Mutations in a nanobody directed at a Prochlorococcus annexin

Target, an annexin from Prochlorococcus or possibly one domain of it: MKEMHNENNIMTSSAKKYNHYQNSSNKYSEFDKRKLRGKMNNLFNGSAEDKLKALNLAEELADKSTLPILRRGLKDMDPEIVELSASLIGKFK

Starting nanobody (VHH): EVQLVESGGGLVQAGGSLGLSCSASGLTFSAYVMGWYRQAPGKQREFVARIGLLGSTDYADTVKGRFTISRDNAKNTVYLQMNSLKPEDTAVYYCSSGYASRPHYWGQGTLVTVSS

Modelled complex:
Amino acid sequence: MKEMHNENNIMTSSAKKYNHYQNSSNKYSEFDKRKLRGKMNNLFNGSAEDKLKALNLAEELADKSTLPILRRGLKDMDPEIVELSASLIGKFK
Amino acid sequence: EVQLVESGGGLVQAGGSLGLSCSASGLTFSAYVMGWYRQAPGKQREFVARIGLLGSTDYADTVKGRFTISRDNAKNTVYLQMNSLKPEDTAVYYCSSGYASRPHYWGQGTLVTVSS
């Protein structure tokens, strides 16, 4: 509960992270992006923890090419994966 | 069971340096975004620093240039090197782990006191 109240600091960091998120997608080569997306897809065949790793990688990569993986997360049985995926998709709009 | 244990807190003079560490267990460490937050008496917990799986870092404006976050996946440990410390940096420092830029697990905290 109190951790959620700290969201102004998190939102400030998320606003900077969002700008960095947009800009950082240009830091990775297309080869690196392709390799990471392959890893993310494989992780989504695995455990809940594997899917969380995929979502963390998608956030850090910050590239619209991860949208198909994030949309796959919207269909997950685990509500946390669904919510995190939706949150990450929302950062692109 | 996930457990995050901070260490390295203590008393340090203004202008000095202090290194914090946080050992993680009960999770696949390399899968998590790791971070540091702090809470001064009577204030809300605030973001300090965060490090992603690919090594990207983010810092609060108040510590940028003075603090450095790093991680060692082989040791399941995240670090916070704090330089040029000010009395305003006095707080309980909390290690966090999470996903999608959301802290999910928290440590118990380690007290850092900066005296003039």

The site was mostly helical, with a hydrophobic set of target leucines (L36, L52, L57, L84 and L88) and polar residues including E49, K53, N56, E59, E60, E80 and E83. All three binder CDRs contacted it. Residues are numbered sequentially along each chain, not by an antibody scheme. All structures and binding effects reported here were computed, and none was measured. Each trial was compared with the template, the best design up to that point.

Trial 1. The binder received A31→N, V33→N and D58→N. A31 had touched target K53 and N56, V33 had rested on N56, and D58 had grazed K17. Predicted affinity hardly moved, and the template was kept. In a shifted pose, N31 and N33 gained hydrogen bonds to target E49 and E59, which may only have repaid the cost of desolvating them.

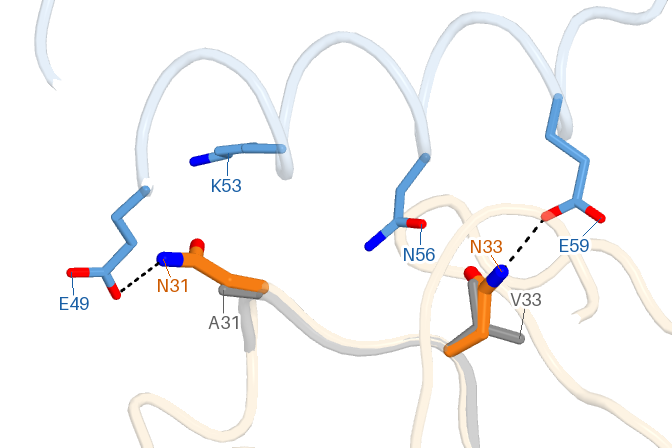
A31→N and V33→N near target E49, K53, N56 and E59, with the old binder laid onto the new pose (old side chains gray, new ones orange, target residues blue). Throughout, dashed lines are the polar contacts of just the one model drawn; the text goes by what most predictions agree on, which may be fewer bonds.

Trial 2. L53→H and L54→I altered adjacent CDR2 leucines. L53 had lain against target K53, N56 and L57, and L54 against Y28, L36, L57 and E60. The pair was predicted to make a far poorer binder. No reliable pose emerged, and the two effects could not be separated.

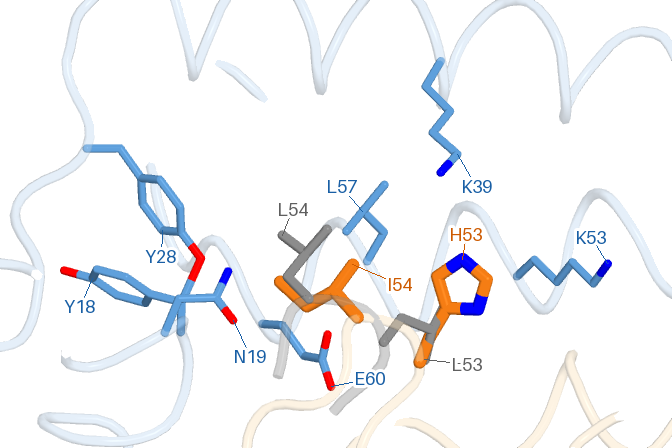
L53→H and L54→I with target Y28, K53, L57 and E60.

Trial 3. L53→H was tested alone, replacing the leucine that covered target K53, N56 and L57. The modelled interface weakened greatly, again without a dependable pose. This mutation was therefore damaging by itself, perhaps because a flat, polar ring fits poorly where an aliphatic chain had sat.

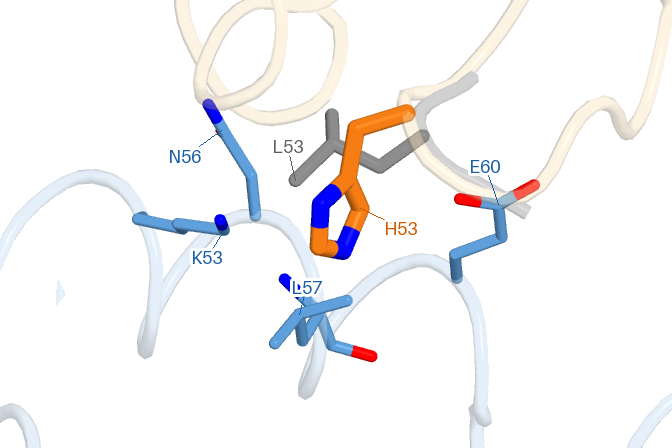
L53→H, laid onto the earlier pose, with target K53, N56, L57 and E60.

Trial 4. A31→L, V33→E and L53→V changed three binder residues that had all contacted target N56. Predicted affinity moved downward. The pose was too uncertain to assign contacts or blame. Valine may have lacked leucine's reach, or E33 may have been repelled by nearby target glutamates.

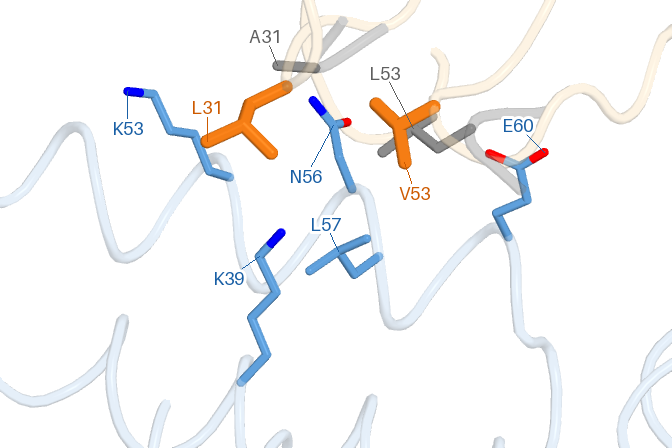
L53→V and A31→L with target K53, N56, L57 and E60.

Trial 5. D58→K was combined with Y99→H in CDR3. D58 had been peripheral, whereas Y99 had touched target L52, E80 and L84 and hydrogen-bonded to E80. The binder was predicted to be about as good as the template, which was retained. H99 kept only L52 and K58 found no stable partner, although binder A100 gained contact with target E59. The tyrosine's hydrogen bond appeared dispensable.

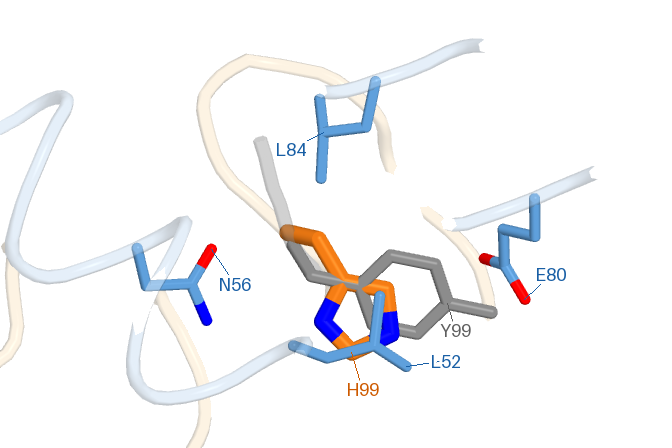
Y99→H with target L52, N56, E80 and L84, the old binder laid onto the new pose.

Trial 6. L54→F enlarged the side chain nestled among target Y28, L36, L57 and E60. The model gave a much weaker interface and no trustworthy pose. Since phenylalanine is also hydrophobic, the likely problem was size or shape.

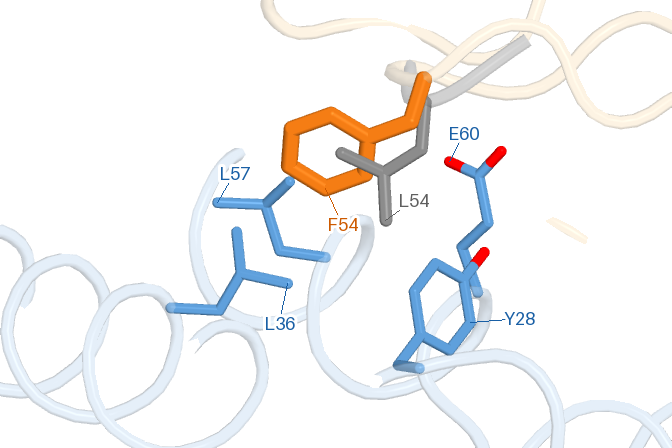
L54→F, laid onto the earlier pose, with target Y28, L36, L57 and E60.

Trial 7. The binder received S30→D in CDR1 and S101→F in CDR3. S30 had only brushed target K53, and S101 had hydrogen-bonded to E59. Predicted affinity rose, and this design became the template. D30 formed a salt bridge with target K53, while F101 gave up E59 to lie against S87, L88 and K91. Either the charge pairing or the newly buried surface could explain the gain.

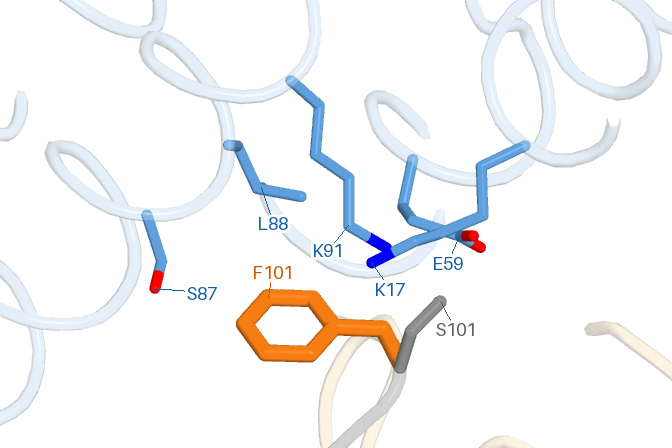
S101→F with target E59, S87, L88 and K91.

Trial 8. D30→I, G52→N and L53→R were introduced together. D30 had paired with target K53, G52 had scarcely reached E60, and L53 had covered N56 and L57. The result was predicted to be a far poorer binder, with no credible pose. Removing an acid and adding a base near target K53 was plausibly unfavorable.

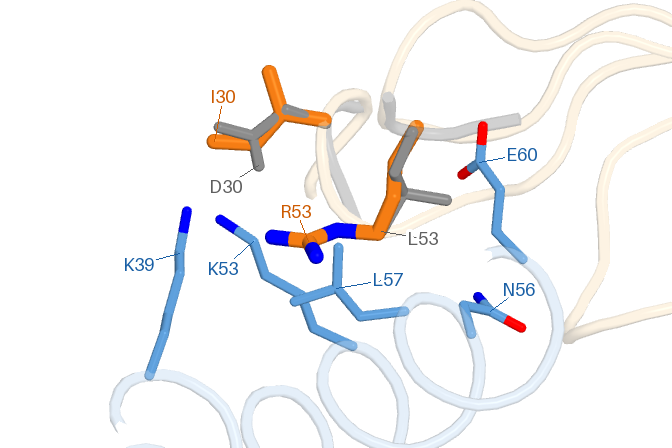
L53→R and D30→I, laid onto the earlier pose, with target K39, K53, N56 and L57.

Trial 9. The mutations were A31→G, L54→I and D58→N. A31 had touched target K53 and N56, L54 had sat in its hydrophobic pocket, and D58 had no lasting contact. The computed interface weakened sharply. G31 lost target K53 and I54 lost L57, though both kept their backbone hydrogen bonds. Poorer packing probably outweighed a new salt bridge from binder R50 to target E59.

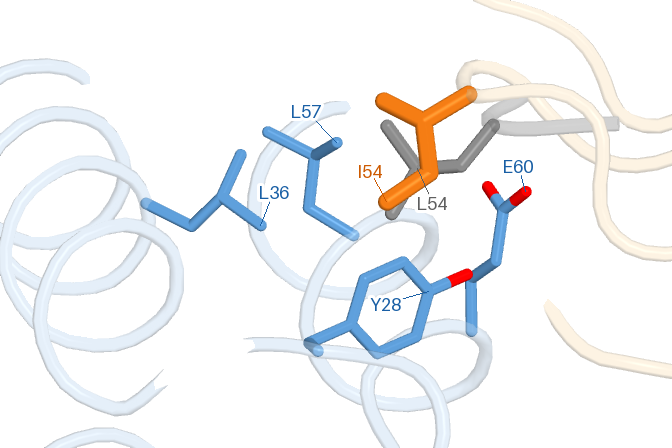
L54→I with target Y28, L36, L57 and E60.

Trial 10. V33→T, G52→R and Y99→F changed one residue in each CDR. V33 had rested on target N56, G52 had grazed E60, and Y99 had touched L52, E80 and L84. Predicted affinity moved upward, and all three were carried forward. T33 hydrogen-bonded to target N56, R52 contacted H20 and E60 and formed a salt bridge with E59, and F99 settled against L55, N56 and L84. Binder H104 also gained a hydrogen bond to target E80. Each mutation seemed to suit its surroundings, but none was isolated.

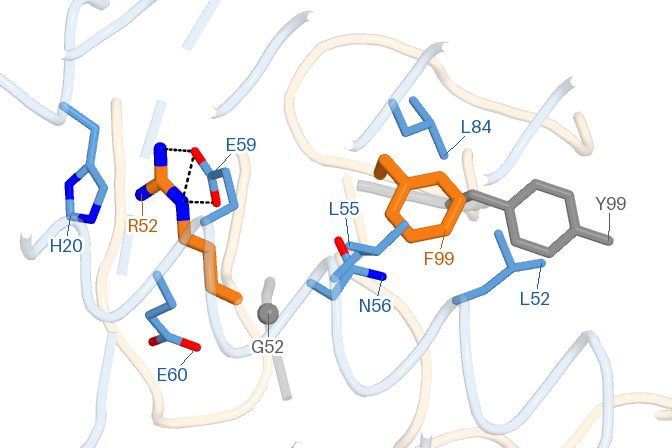
Y99→F and G52→R with target H20, L55, N56, E59, E60 and L84.

Trial 11. G55→N replaced a CDR2 glycine whose backbone had hydrogen-bonded to target E60. It was predicted to give a better binder and joined the template. The pose shifted, but N55 made only the same backbone bond, so its contacts did not explain the gain.

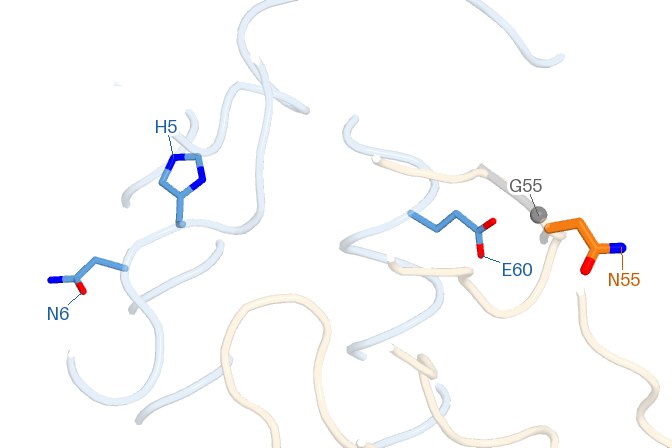
G55→N with target H5, N6 and E60.

Trial 12. F99→Y and F101→S restored two starting residues. F99 had by now contacted target L52, L55, N56, E59, L84 and L88, and F101 had touched Y18, S87 and K91. The modelled interface weakened. Y99 held only L52 and L84, S101 returned to E59, and binder T33 lost its bond to target N56. The two phenylalanines together apparently seated CDR3 better.

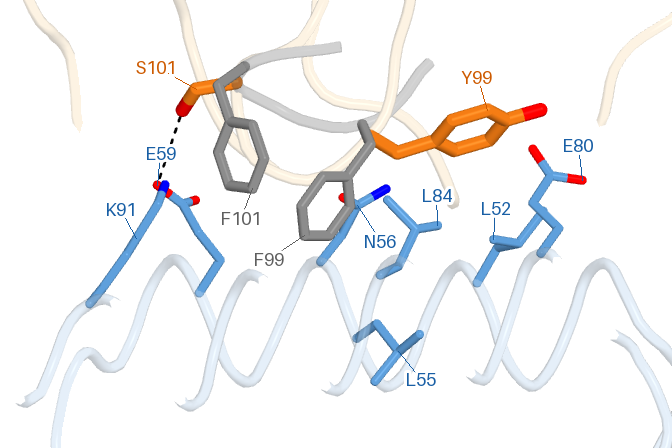
F99→Y and F101→S with target L52, L55, E59, L84 and K91.

Trial 13. L54→D and F101→N replaced hydrophobic residues that had touched target Y28, L36, L57 and E60, and Y18, S87 and K91, respectively. Predicted affinity fell steeply. The binder adopted a different pose, with D54 disengaged and N101 hydrogen-bonded to target E59. An aspartate was probably ill suited to a nonpolar pocket bordered by an acid.

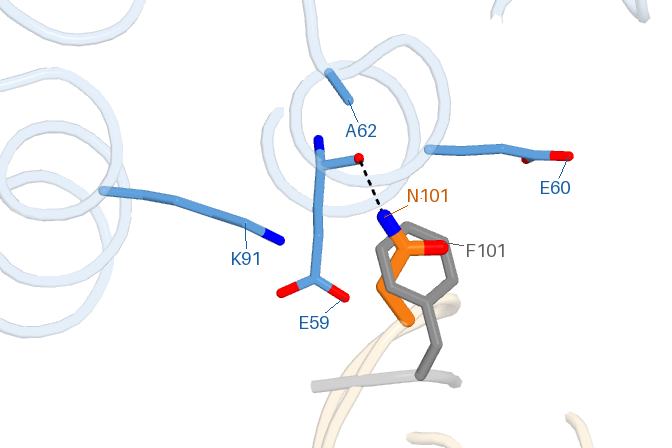
F101→N with target E59, E60, A62 and K91, the old binder laid onto the new pose.

Trial 14. L53→T shortened the side chain covering target N56 and L57. The variant was predicted to be a much poorer binder. T53 added a hydrogen bond to target E60 but lost that packing, and binder T28 parted from target E49 as the pose shifted. The polar contact apparently could not replace leucine's fit.

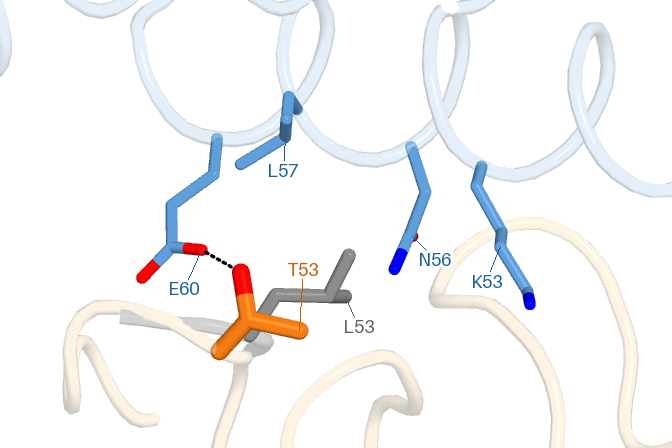
L53→T with target K53, N56, L57 and E60.

Trial 15. T28→R, A31→R and Y32→T remodelled CDR1. T28 and Y32 had hydrogen-bonded to target E49, Y32 had also touched L52, and A31 had contacted K53 and N56. The model gave a far weaker interface. In a different pose, none of the new residues held onto the target. Two arginines may have been too bulky and too positive beside target K53.

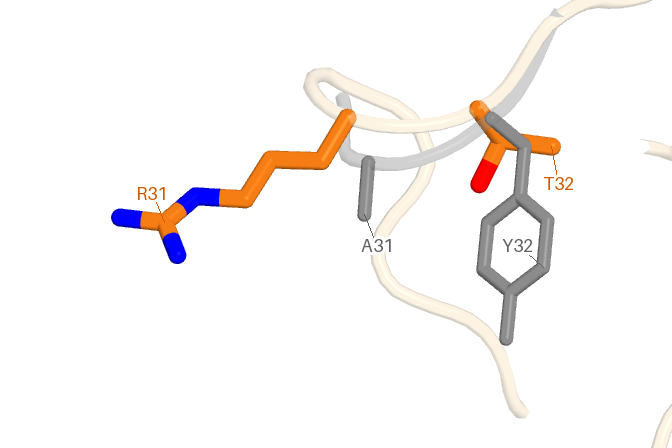
A31→R and Y32→T, with the old binder laid onto the new pose and no target residue near enough to draw.

Trial 16. The binder received Y32→I, T33→V and R102→K. Y32 had engaged target E49 and L52, T33 had bonded to N56, and R102 had paired with E83 and touched L84. Predicted affinity declined. K102 kept the salt bridge but lost target L84, and neither I32 nor V33 preserved its predecessor's hydrogen bond. Several small losses may have added up.

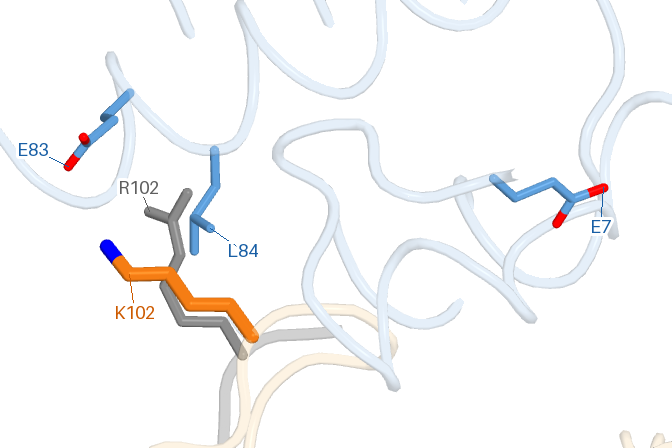
R102→K with target E7, E83 and L84.

Trial 17. S56→V, R102→S and P103→L were combined. S56 had hydrogen-bonded to target E60 through backbone and side chain, R102 had paired with E83, and P103 had brushed E7. The prediction was a far poorer binder. V56 lost target E60, S102 bonded to E59 instead of E83, and L103 made only glancing contacts. Binder D30 also left target K53 and approached the like-charged E49. Losing two polar anchors probably displaced the binder.

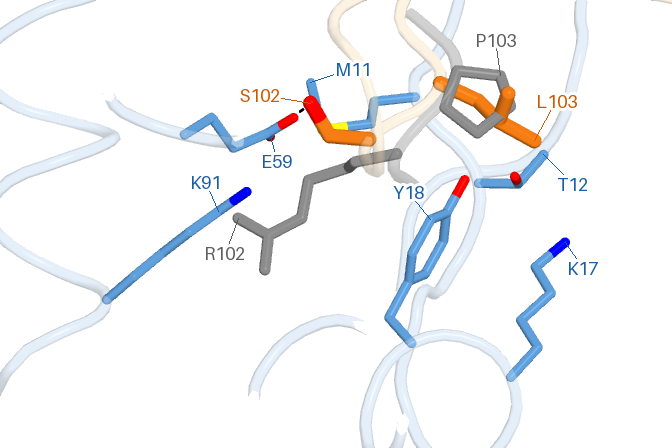
R102→S and P103→L with target M11, K17, Y18 and E59, the old binder laid onto the new pose.

Trial 18. L53→R was tested alone at the position contacting target N56, L57 and E60. The computed interface weakened greatly. R53 kept L57 and the backbone bond to E60 but lost N56 and came close to target K39, while binder T28 lost target E49. Charge repulsion likely compounded the poor fit inferred for other replacements here.

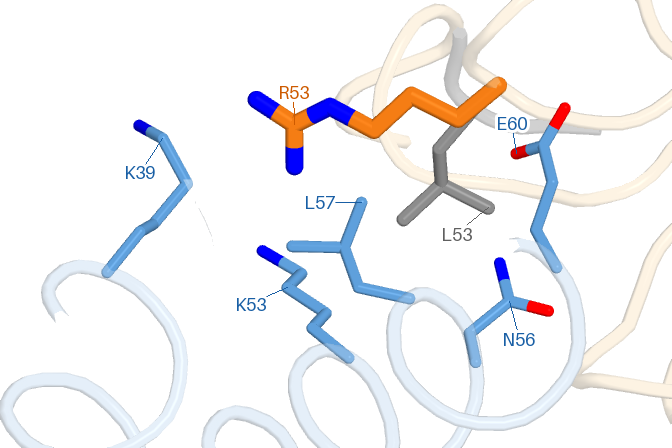
L53→R with target K39, K53, N56, L57 and E60.

The best design came from trial 11 and carried S30→D, V33→T, G52→R, G55→N, Y99→F and S101→F. It had a confidently modelled interface and was predicted to bind far better than the start.

Final nanobody: EVQLVESGGGLVQAGGSLGLSCSASGLTFDAYTMGWYRQAPGKQREFVARIRLLNSTDYADTVKGRFTISRDNAKNTVYLQMNSLKPEDTAVYYCSSGFAFRPHYWGQGTLVTVSS

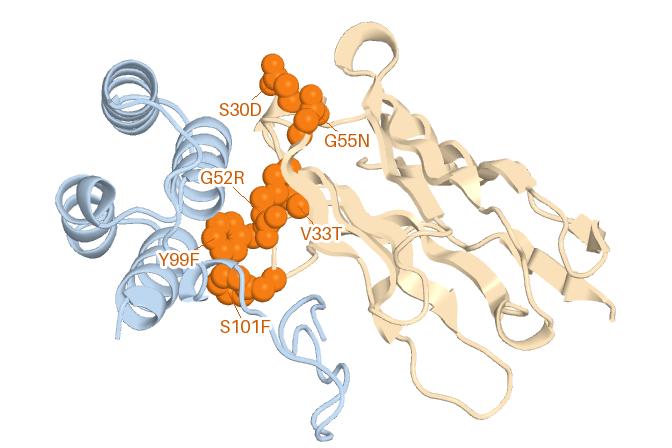
The final complex, with the target pale blue, the binder pale orange and side chains that differ from the start as orange spheres.

The predictions favor leucine at binder positions 53 and 54, against target L57 and its neighbors, with the CDR2 backbone and S56 hydrogen-bonding to target E60. N55 is preferred to glycine, for unclear reasons. In CDR3, they favor phenylalanine at 99 on the leucine-rich surface and at 101 against target Y18, S87 and K91. Around these, they favor complementary charges: binder D30 with target K53, R52 with E59, and R102 with E83. In CDR1, they favor hydrogen-bonding residues, T28 and Y32 for target E49 and T33 for target N56, with alanine adequate at 31. Most of these preferences came from combined mutations, and those at 53, 54 and 55 have the most direct support. The predictions disfavor aromatic, β-branched or charged replacements for the two leucines, added positive charge near target K39 and K53, and trading hydrophobic packing at 53 or 101 for a hydrogen bond.